# Mutations at the interface of a minibinder and a PadR regulator

The starting design is an 80-residue minibinder modelled against a DNA-binding transcriptional regulator of the PadR family, from Bacillota. All structures and binding outcomes here are computed predictions, and none has been measured in an experiment.

Target sequence: MARKEFETLTPQMFYILLSLYQPRHGYEIMQEVATITNNEIQIGAGTLYTLLPRFEKEGYIELEDISKQKKTYVITKKGKEKLLLEKERMLQQIRLLEDVSHEI

Starting binder sequence: MKITTIELLDKIGQIGVDQLKNRPGYSFEDFKIDFIKLMKKYGLTDLSPEFLKLLFDIIENMFYSFKKAHDEGVEYSDEQ

Backbone model:
Amino acid sequence: MARKEFETLTPQMFYILLSLYQPRHGYEIMQEVATITNNEIQIGAGTLYTLLPRFEKEGYIELEDISKQKKTYVITKKGKEKLLLEKERMLQQIRLLEDVSHEI
Amino acid sequence: MKITTIELLDKIGQIGVDQLKNRPGYSFEDFKIDFIKLMKKYGLTDLSPEFLKLLFDIIENMFYSFKKAHDEGVEYSDEQ
């Protein structure tokens, strides 16, 4: 099957989408990403709030709660598919590294 | 005086966190005023109406998410 060309996910984009397997508002997304990465990735508000409308426009996330004072996002099927494509890209990188390094 | 959109939003986000912590009754109207001051500090006076609307929609979403988290933290966590 021909692969649609599209941009890879940055680590921050990957973890934002991953954190949205459960509904979260913006601050909760920042907290969850820090937690699941043991504080190795701490997403700034600027990055997050620039990406949220773009992810929504691309159809990777959707609003679950329509309250103006509590915008809660959740990942869509399309967003999950994007994560799975990124997983396959990462697995290929691992295979290539193992092939050339073959040493432990 | 150059600042990226991400840097600008990071700065206003930090202001919001600090003000919500230190000022009971800090409102979205106060947050907008602080954002306008920040934009003037960096000379951002010629932005298109479309881009301005985008920025203000973004900071509204940011403020209410931060306020909700602050209010829930007071009710649900001993935080340390």

The binder rests on the target through its first and third helices. From helix 1, I6 lies against target G46, and D10 hydrogen bonds to the backbone of target A45 and G46. From helix 3, I58, N61 and M62 gather around target Y49, with N61 also reaching target K71 and Y73. Binder S65 hydrogen bonds to target H25 and Y49 and to the backbone of target G26 and Y27.

Further along, binder F66 and A69 cover target Y27, and F66 also meets target M30. Binder E60, Y64 and K68 face target K68, Q69 and K70 respectively, while binder E72 sits near the like charge of target E28. Each variant is made from the running best and compared with it.

## D78L and E79P

With D78L and E79P introduced together, predicted binding rises. Neither acidic residue in the binder's tail loop has a lasting contact with the target. In their place, L78 lies against target M30, and P79 against the target loop of Q42, I43 and G44. Binder Y76 also settles on target Y27, and binder E72 is no longer close to target E28.

Exchanging two charges for nonpolar side chains probably lets the tail extend the interface at a lower cost in lost hydration, although the two contributions cannot be separated. Both mutations are carried forward.

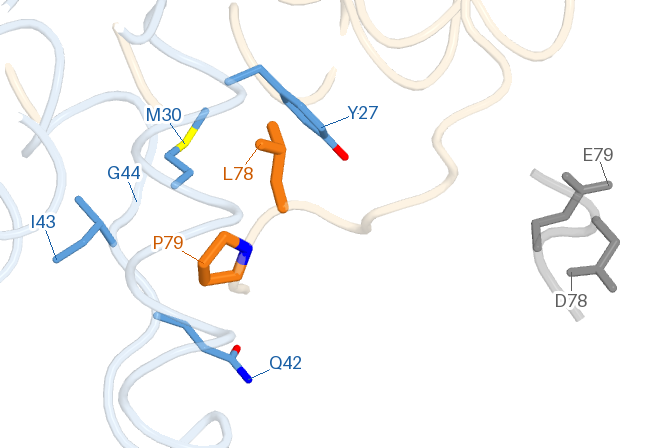
D78L and E79P beside target Y27, M30 and Q42 to G44, with the old binder laid onto the new pose, old side chains in gray, new ones in orange and target residues in blue. Each close-up shows one of several predicted models, with close polar atoms joined by dashes; a bond that most other predictions lack is treated as absent in the text.

## Y64F

Consider Y64F, which is predicted to leave binding about where it is. This helix 3 residue rests against target Q69 as either tyrosine or phenylalanine. The ring appears to supply the contact, with little help from the hydroxyl. The running best keeps Y64.

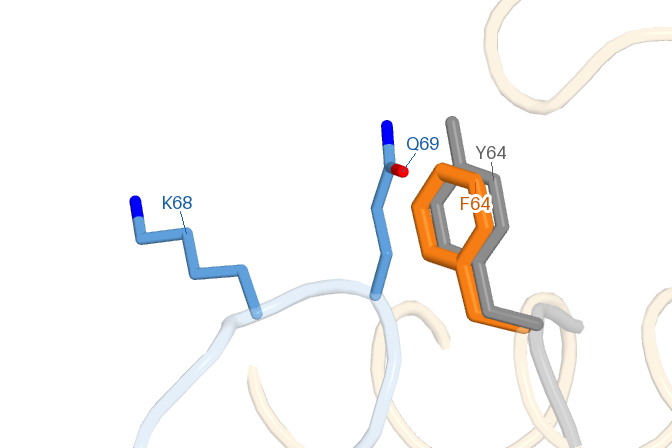
Y64F beside target K68 and Q69.

## L54Y

There is reason to expect that L54Y makes binding stronger. On helix 3, L54 has no consistent partner, and tyrosine only grazes target T50. Elsewhere, the hydrogen bond from binder S65 to target Y49 reappears, as does the close approach of binder E72 to target E28.

The larger ring may adjust how the helix sits, but these contacts do not clearly explain the gain. Y54 is carried forward.

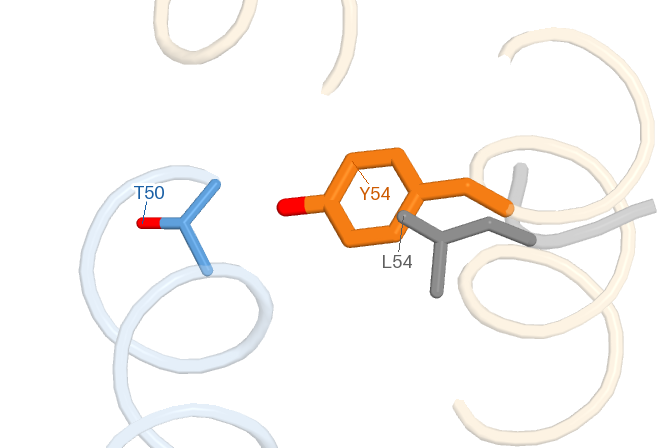
L54Y beside target T50.

## N61H

With N61H applied, predicted binding is reduced. In the middle of helix 3, asparagine fits against target Y49 and K71 and hydrogen bonds to Y73 on a target strand. Histidine gives up both tyrosines, touching target K68 and K71 and hydrogen bonding to the latter. Binder S65 loses its bond to target Y49, and binder K68 parts from target K70.

The ring seems unable to take the place of the compact amide, even though both are polar. N61 stays.

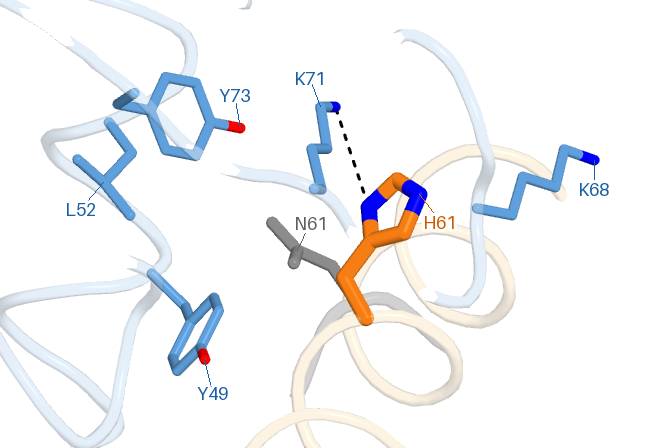
N61H among target Y49, L52, K68, K71 and Y73.

## L78M

In terms of predicted binding, L78M puts the variant on par with the running best. Leucine in the tail touches target M30, whereas methionine finds no stable partner, and the backbone of binder S77 loses its hydrogen bond to target Y27. That these losses cost so little suggests that neither contact is essential. L78 is retained.

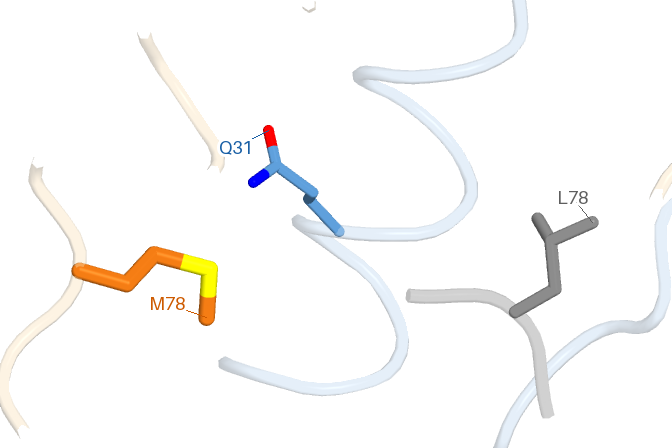
L78M near target Q31, with the old binder laid onto the new pose.

## N61F

When N61F is tried, modelled binding drops sharply. Phenylalanine touches target Y49, L52, K71 and Y73, but cannot make asparagine's hydrogen bond to Y73. Binder I6, L9 and M62 gain contacts with target T50, G46 and A45. Meanwhile binder S65 loses its packing against target H25 and its bond to the target G26 backbone, and binder F66 leaves target Y27.

The bulky ring plausibly shifts the binder, trading well-placed interactions for less useful ones. The mutation is dropped.

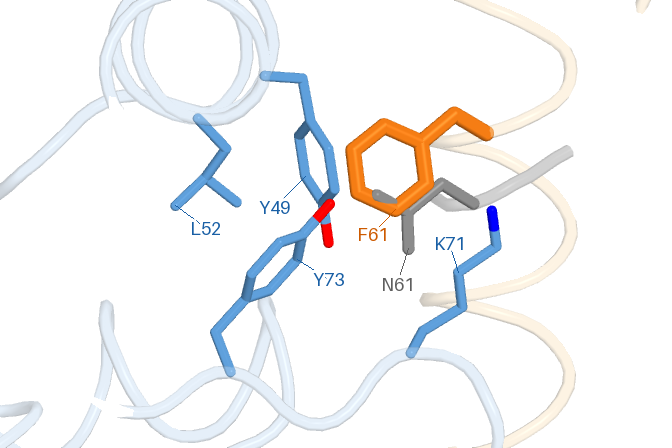
N61F among target Y49, L52, K71 and Y73.

## M62F

Consider M62F, which greatly worsens predicted binding. Methionine on helix 3 lies against target Y49, while the phenylalanine variant cannot be placed reliably on the target. A flexible, unbranched chain may fit where a rigid ring cannot, though there are no dependable new contacts to confirm this. M62 stays.

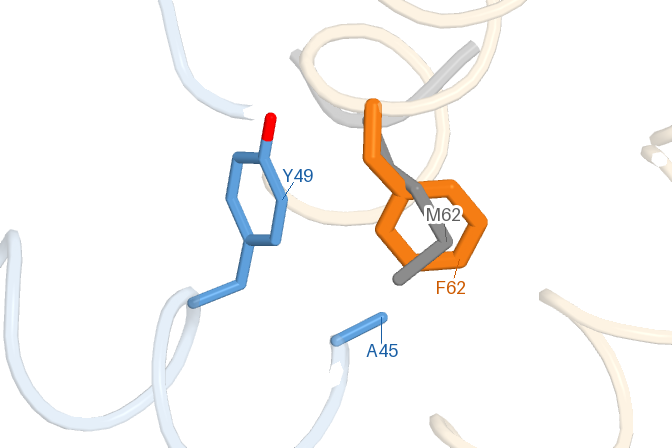
M62F beside target A45 and Y49.

## D10F

D10F is expected to make binding much weaker. Aspartate on helix 1 hydrogen bonds to the backbone of target A45 and G46, at the start of a helix. Backbone NH groups in such a first turn lack partners within the helix and suit a carboxylate well.

Phenylalanine cannot accept these bonds, which may be why the variant has no convincing binding position. D10 is kept.

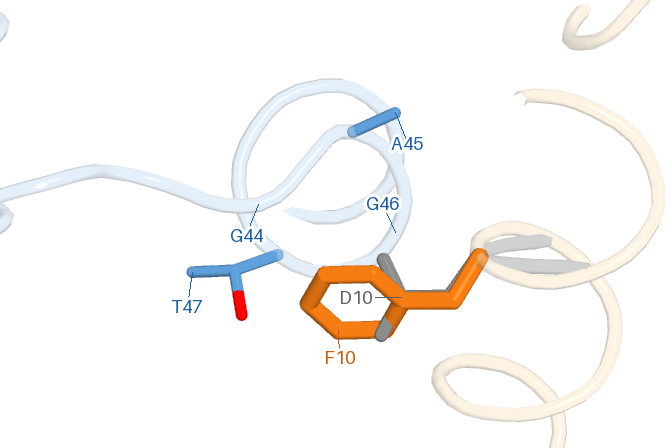
D10F beside target G44 to T47, with the variant laid onto the earlier design's pose.

## Y64H

With Y64H applied, computed binding is reduced. Histidine still touches target Q69 as tyrosine does, and binder L9 gains a contact with target G46, so the contacts alone do not account for the decline. Since phenylalanine is tolerated here, the position may prefer a larger, less polar ring than imidazole. Y64 remains.

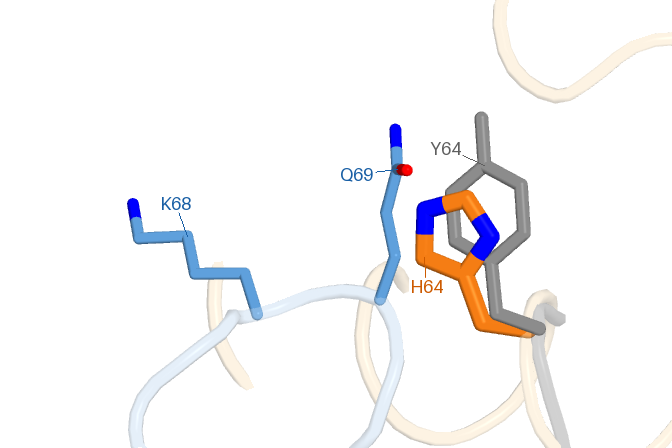
Y64H beside target K68 and Q69.

## S65E

In predicted binding, S65E makes the variant inferior to the running best. Serine on helix 3 hydrogen bonds to target H25 and Y49 and to the backbone of target G26 and Y27. Glutamate keeps only the bonds to G26 and Y49, and leans on the latter. Binder Y64 loses target Q69, and binder F66 loses target Y27 and M30.

A salt bridge from binder E60 to target K68 and a contact from binder M62 to target A45 do not compensate. The longer, charged side chain probably pries open a closely fitted region. S65 is retained.

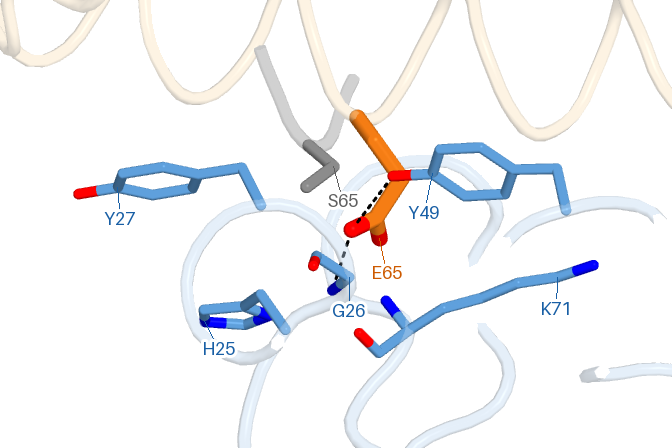
S65E among target H25, G26, Y27, Y49 and K71.

## Y54A and N61Y

When Y54A and N61Y are tried together, predicted binding falls steeply. Alanine gives up the light touch of Y54 on target T50. Y61 contacts and hydrogen bonds to target K71, but lacks asparagine's interactions with target Y49 and Y73. Binder S65 and K68 also lose their packing against target H25 and K70 respectively.

The result fits the poor showing of other rings at position 61, but removing Y54 may contribute too. Neither mutation is kept.

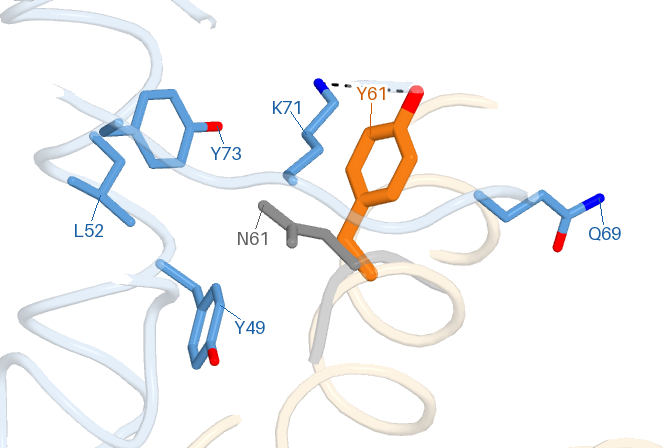
N61Y among target Y49, L52, Q69, K71 and Y73.

## L9Y

Consider L9Y, which is predicted to improve binding. Leucine on helix 1 only brushes target G46 and T50, whereas tyrosine reaches target Y49, a ring that helix 3 already engages. Binder I6 gains target T50, binder Y64 gains target K70, and binder N61 bonds to the backbone of target K71.

Two like-charge approaches disappear, binder K68 with target K70 and binder E72 with target E28, although binder S65 loses its bond to target Y49. Enclosing that tyrosine from both helices plausibly seats the whole binder better. Y9 is carried forward.

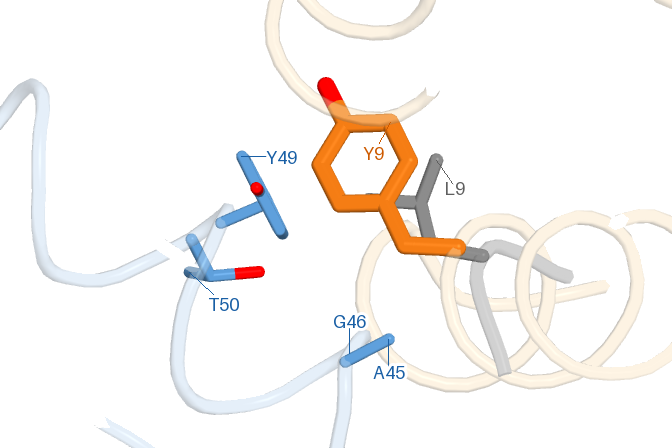
L9Y beside target A45, G46, Y49 and T50.

## D10I

There is reason to expect that D10I makes binding far weaker. Isoleucine has no side-chain group to replace aspartate's bonds to the backbone of target A45 and G46, and no trustworthy complex emerges. Aliphatic and aromatic replacements fare alike, which points to loss of the polar interaction as the shared cause. D10 stays.

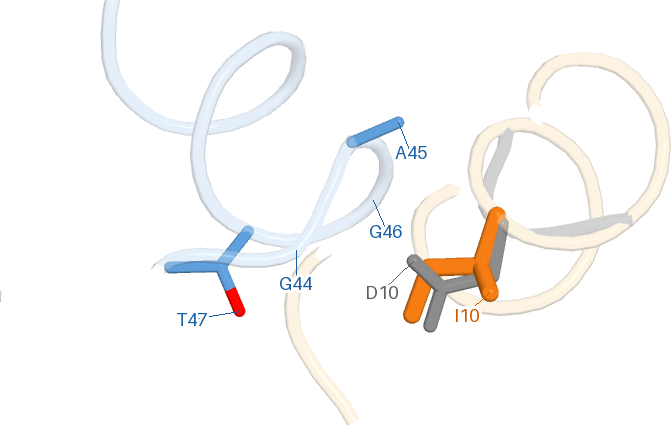
D10I beside target G44 to T47, with the variant laid onto the earlier design's pose.

## E60Q and N61S

With E60Q and N61S applied to helix 3, predicted binding is greatly reduced. Position 60 only skims target K68 before and after. Serine at 61 still touches and hydrogen bonds to target K71, but no longer reaches target Y49. Binder I58 gains target P53, while binder Y64 loses target K70.

Serine may be too short to span the site as asparagine does, though an effect of the lost charge at 60 cannot be excluded. Both mutations are set aside.

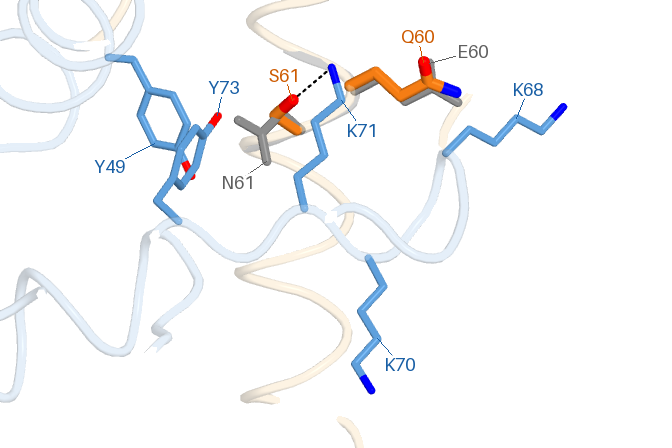
E60Q and N61S near target Y49, K68, K70, K71 and Y73.

## T5F and Y54F

In terms of modelled binding, T5F with Y54F leaves the variant far below the running best. Beforehand, T5 on helix 1 has only marginal contact with target T50, as does Y54 on helix 3 with target P53. Afterward, the binder's placement is uncertain.

Such slight contacts do not explain so large a loss. Added bulk at 5, the missing hydroxyl at 54, or both could be responsible. T5 and Y54 remain.

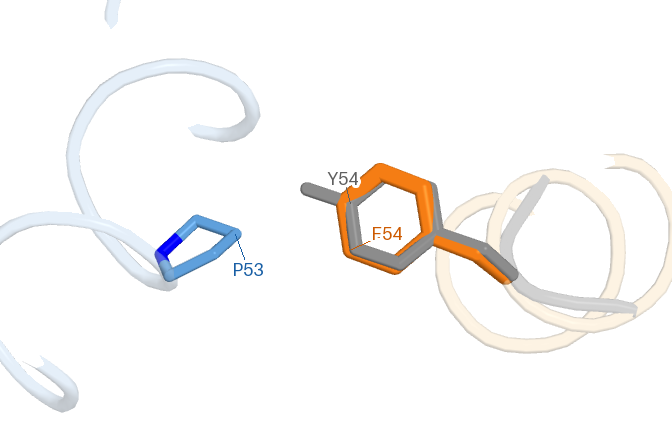
Y54F near target P53, with the variant laid onto the earlier design's pose.

## Y76L

When Y76L is tried, computed binding rises. Tyrosine in the tail loop lies against target Y27 and M30 and makes a backbone hydrogen bond to Y27. Leucine keeps only the packing against Y27, while binder Y9 gains a contact with target G46.

The smaller side chain may sit more comfortably beside the target ring, but the contacts give no clear reason for the improvement. L76 is carried forward.

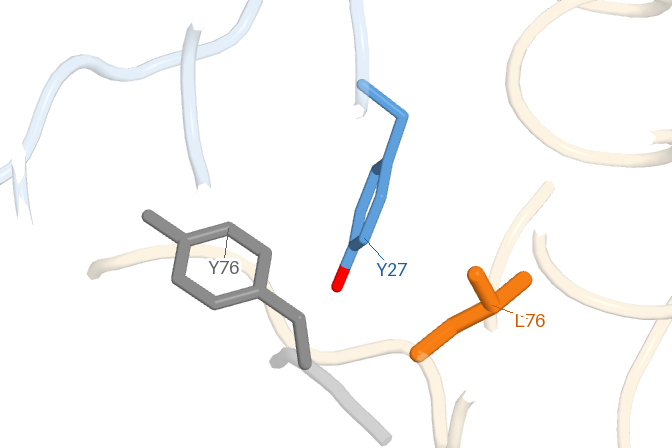
Y76L beside target Y27, with the old binder laid onto the new pose.

## M62H

Consider M62H, which is predicted to worsen binding severely. Methionine rests on target Y49, but with histidine the binder finds no well-defined position. A polar ring thus fares like the nonpolar ring of phenylalanine, suggesting that the difficulty lies in shape and rigidity. M62 is retained.

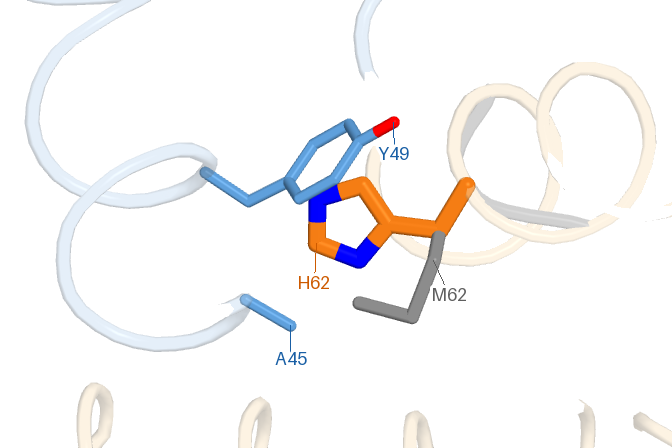
M62H beside target A45 and Y49, with the variant laid onto the earlier design's pose.

## K68Y and L76W

K68Y and L76W together are expected to make binding weaker. Late in helix 3, tyrosine touches target H25 and K70 just as lysine does. In the tail, tryptophan takes over leucine's contact with target Y27, but the backbone of binder S77 loses its hydrogen bond to that residue.

The large indole may displace the tail, in keeping with leucine's advantage over tyrosine, although neither mutation is tested alone. Neither is kept.

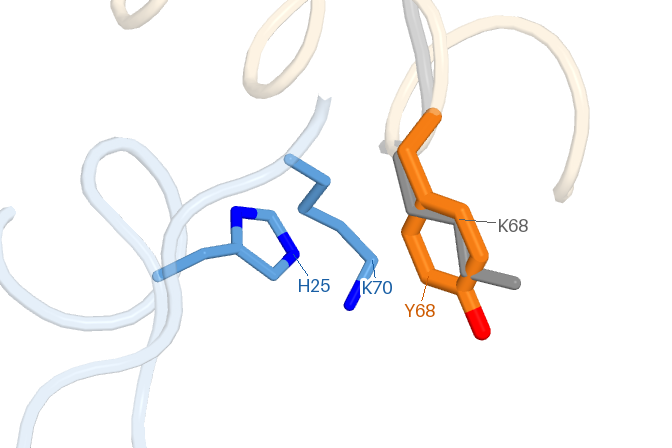
K68Y beside target H25 and K70.

## E60Y and P79W

With E60Y and P79W applied, modelled binding is much reduced. On helix 3, E60 scarcely reaches target Q69, whereas tyrosine lies against target K71. In the tail, tryptophan leaves proline's site on target Q42 to G44 for target M30 and A45.

Binder Y9 gains target T50, but binder D10 loses its bond to the target A45 backbone, and binder N61 and F66 lose target Y49 and M30 respectively. Tryptophan may crowd the site that D10 occupies, though Y60 could also disturb the fit. Both mutations are dropped.

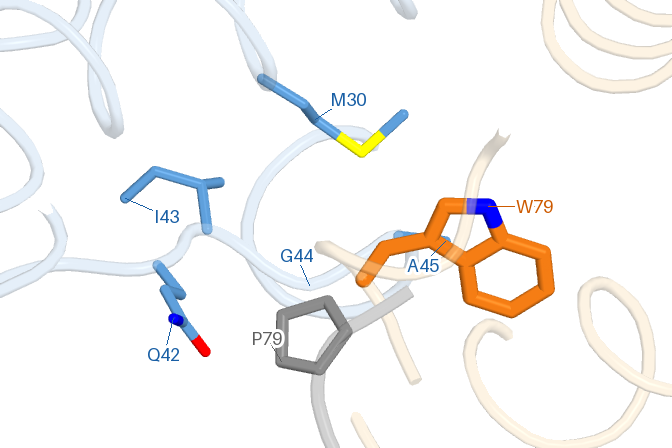
P79W near target M30 and Q42 to A45.

## The resulting design

The best design overall carries L9Y, L54Y, Y76L, D78L and E79P. Its predicted binding is far better than that of the starting design, and its interface is modelled with confidence.

Final binder sequence: MKITTIELYDKIGQIGVDQLKNRPGYSFEDFKIDFIKLMKKYGLTDLSPEFLKYLFDIIENMFYSFKKAHDEGVELSLPQ

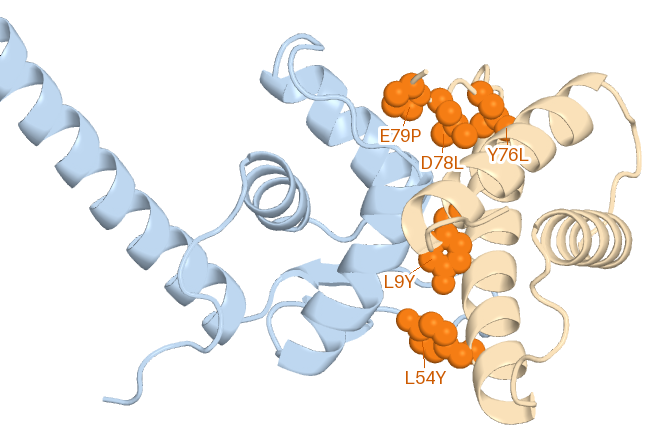
The whole final complex, with the target in pale blue, the binder in pale orange and side chains that differ from the start as orange spheres.

## What the target asks of a binder

The predictions favor compact polar side chains at the core of the interface: aspartate at binder position 10 for the backbone of target A45 and G46, asparagine at 61 between target Y49 and K71, and serine at 65 against target H25 to Y27. Around target Y49, they favor tyrosine at 9 and flexible methionine at 62, alongside the unvaried I58. Tyrosine is preferred to leucine at 54, and either tyrosine or phenylalanine serves at 64.

They also favor a tail with modest nonpolar side chains. Binder V74 and L76 join F66 and A69 on target Y27, L78 meets target M30, and P79 covers target Q42 to G44. Methionine is an acceptable alternative at 78.

The changes to avoid, according to the predictions, are nonpolar residues at 10, rings at 61 or 62, histidine at 64 and glutamate at 65. Serine at 61, phenylalanine at 5 and tryptophan in the tail are also suspect, though each appears only alongside another mutation.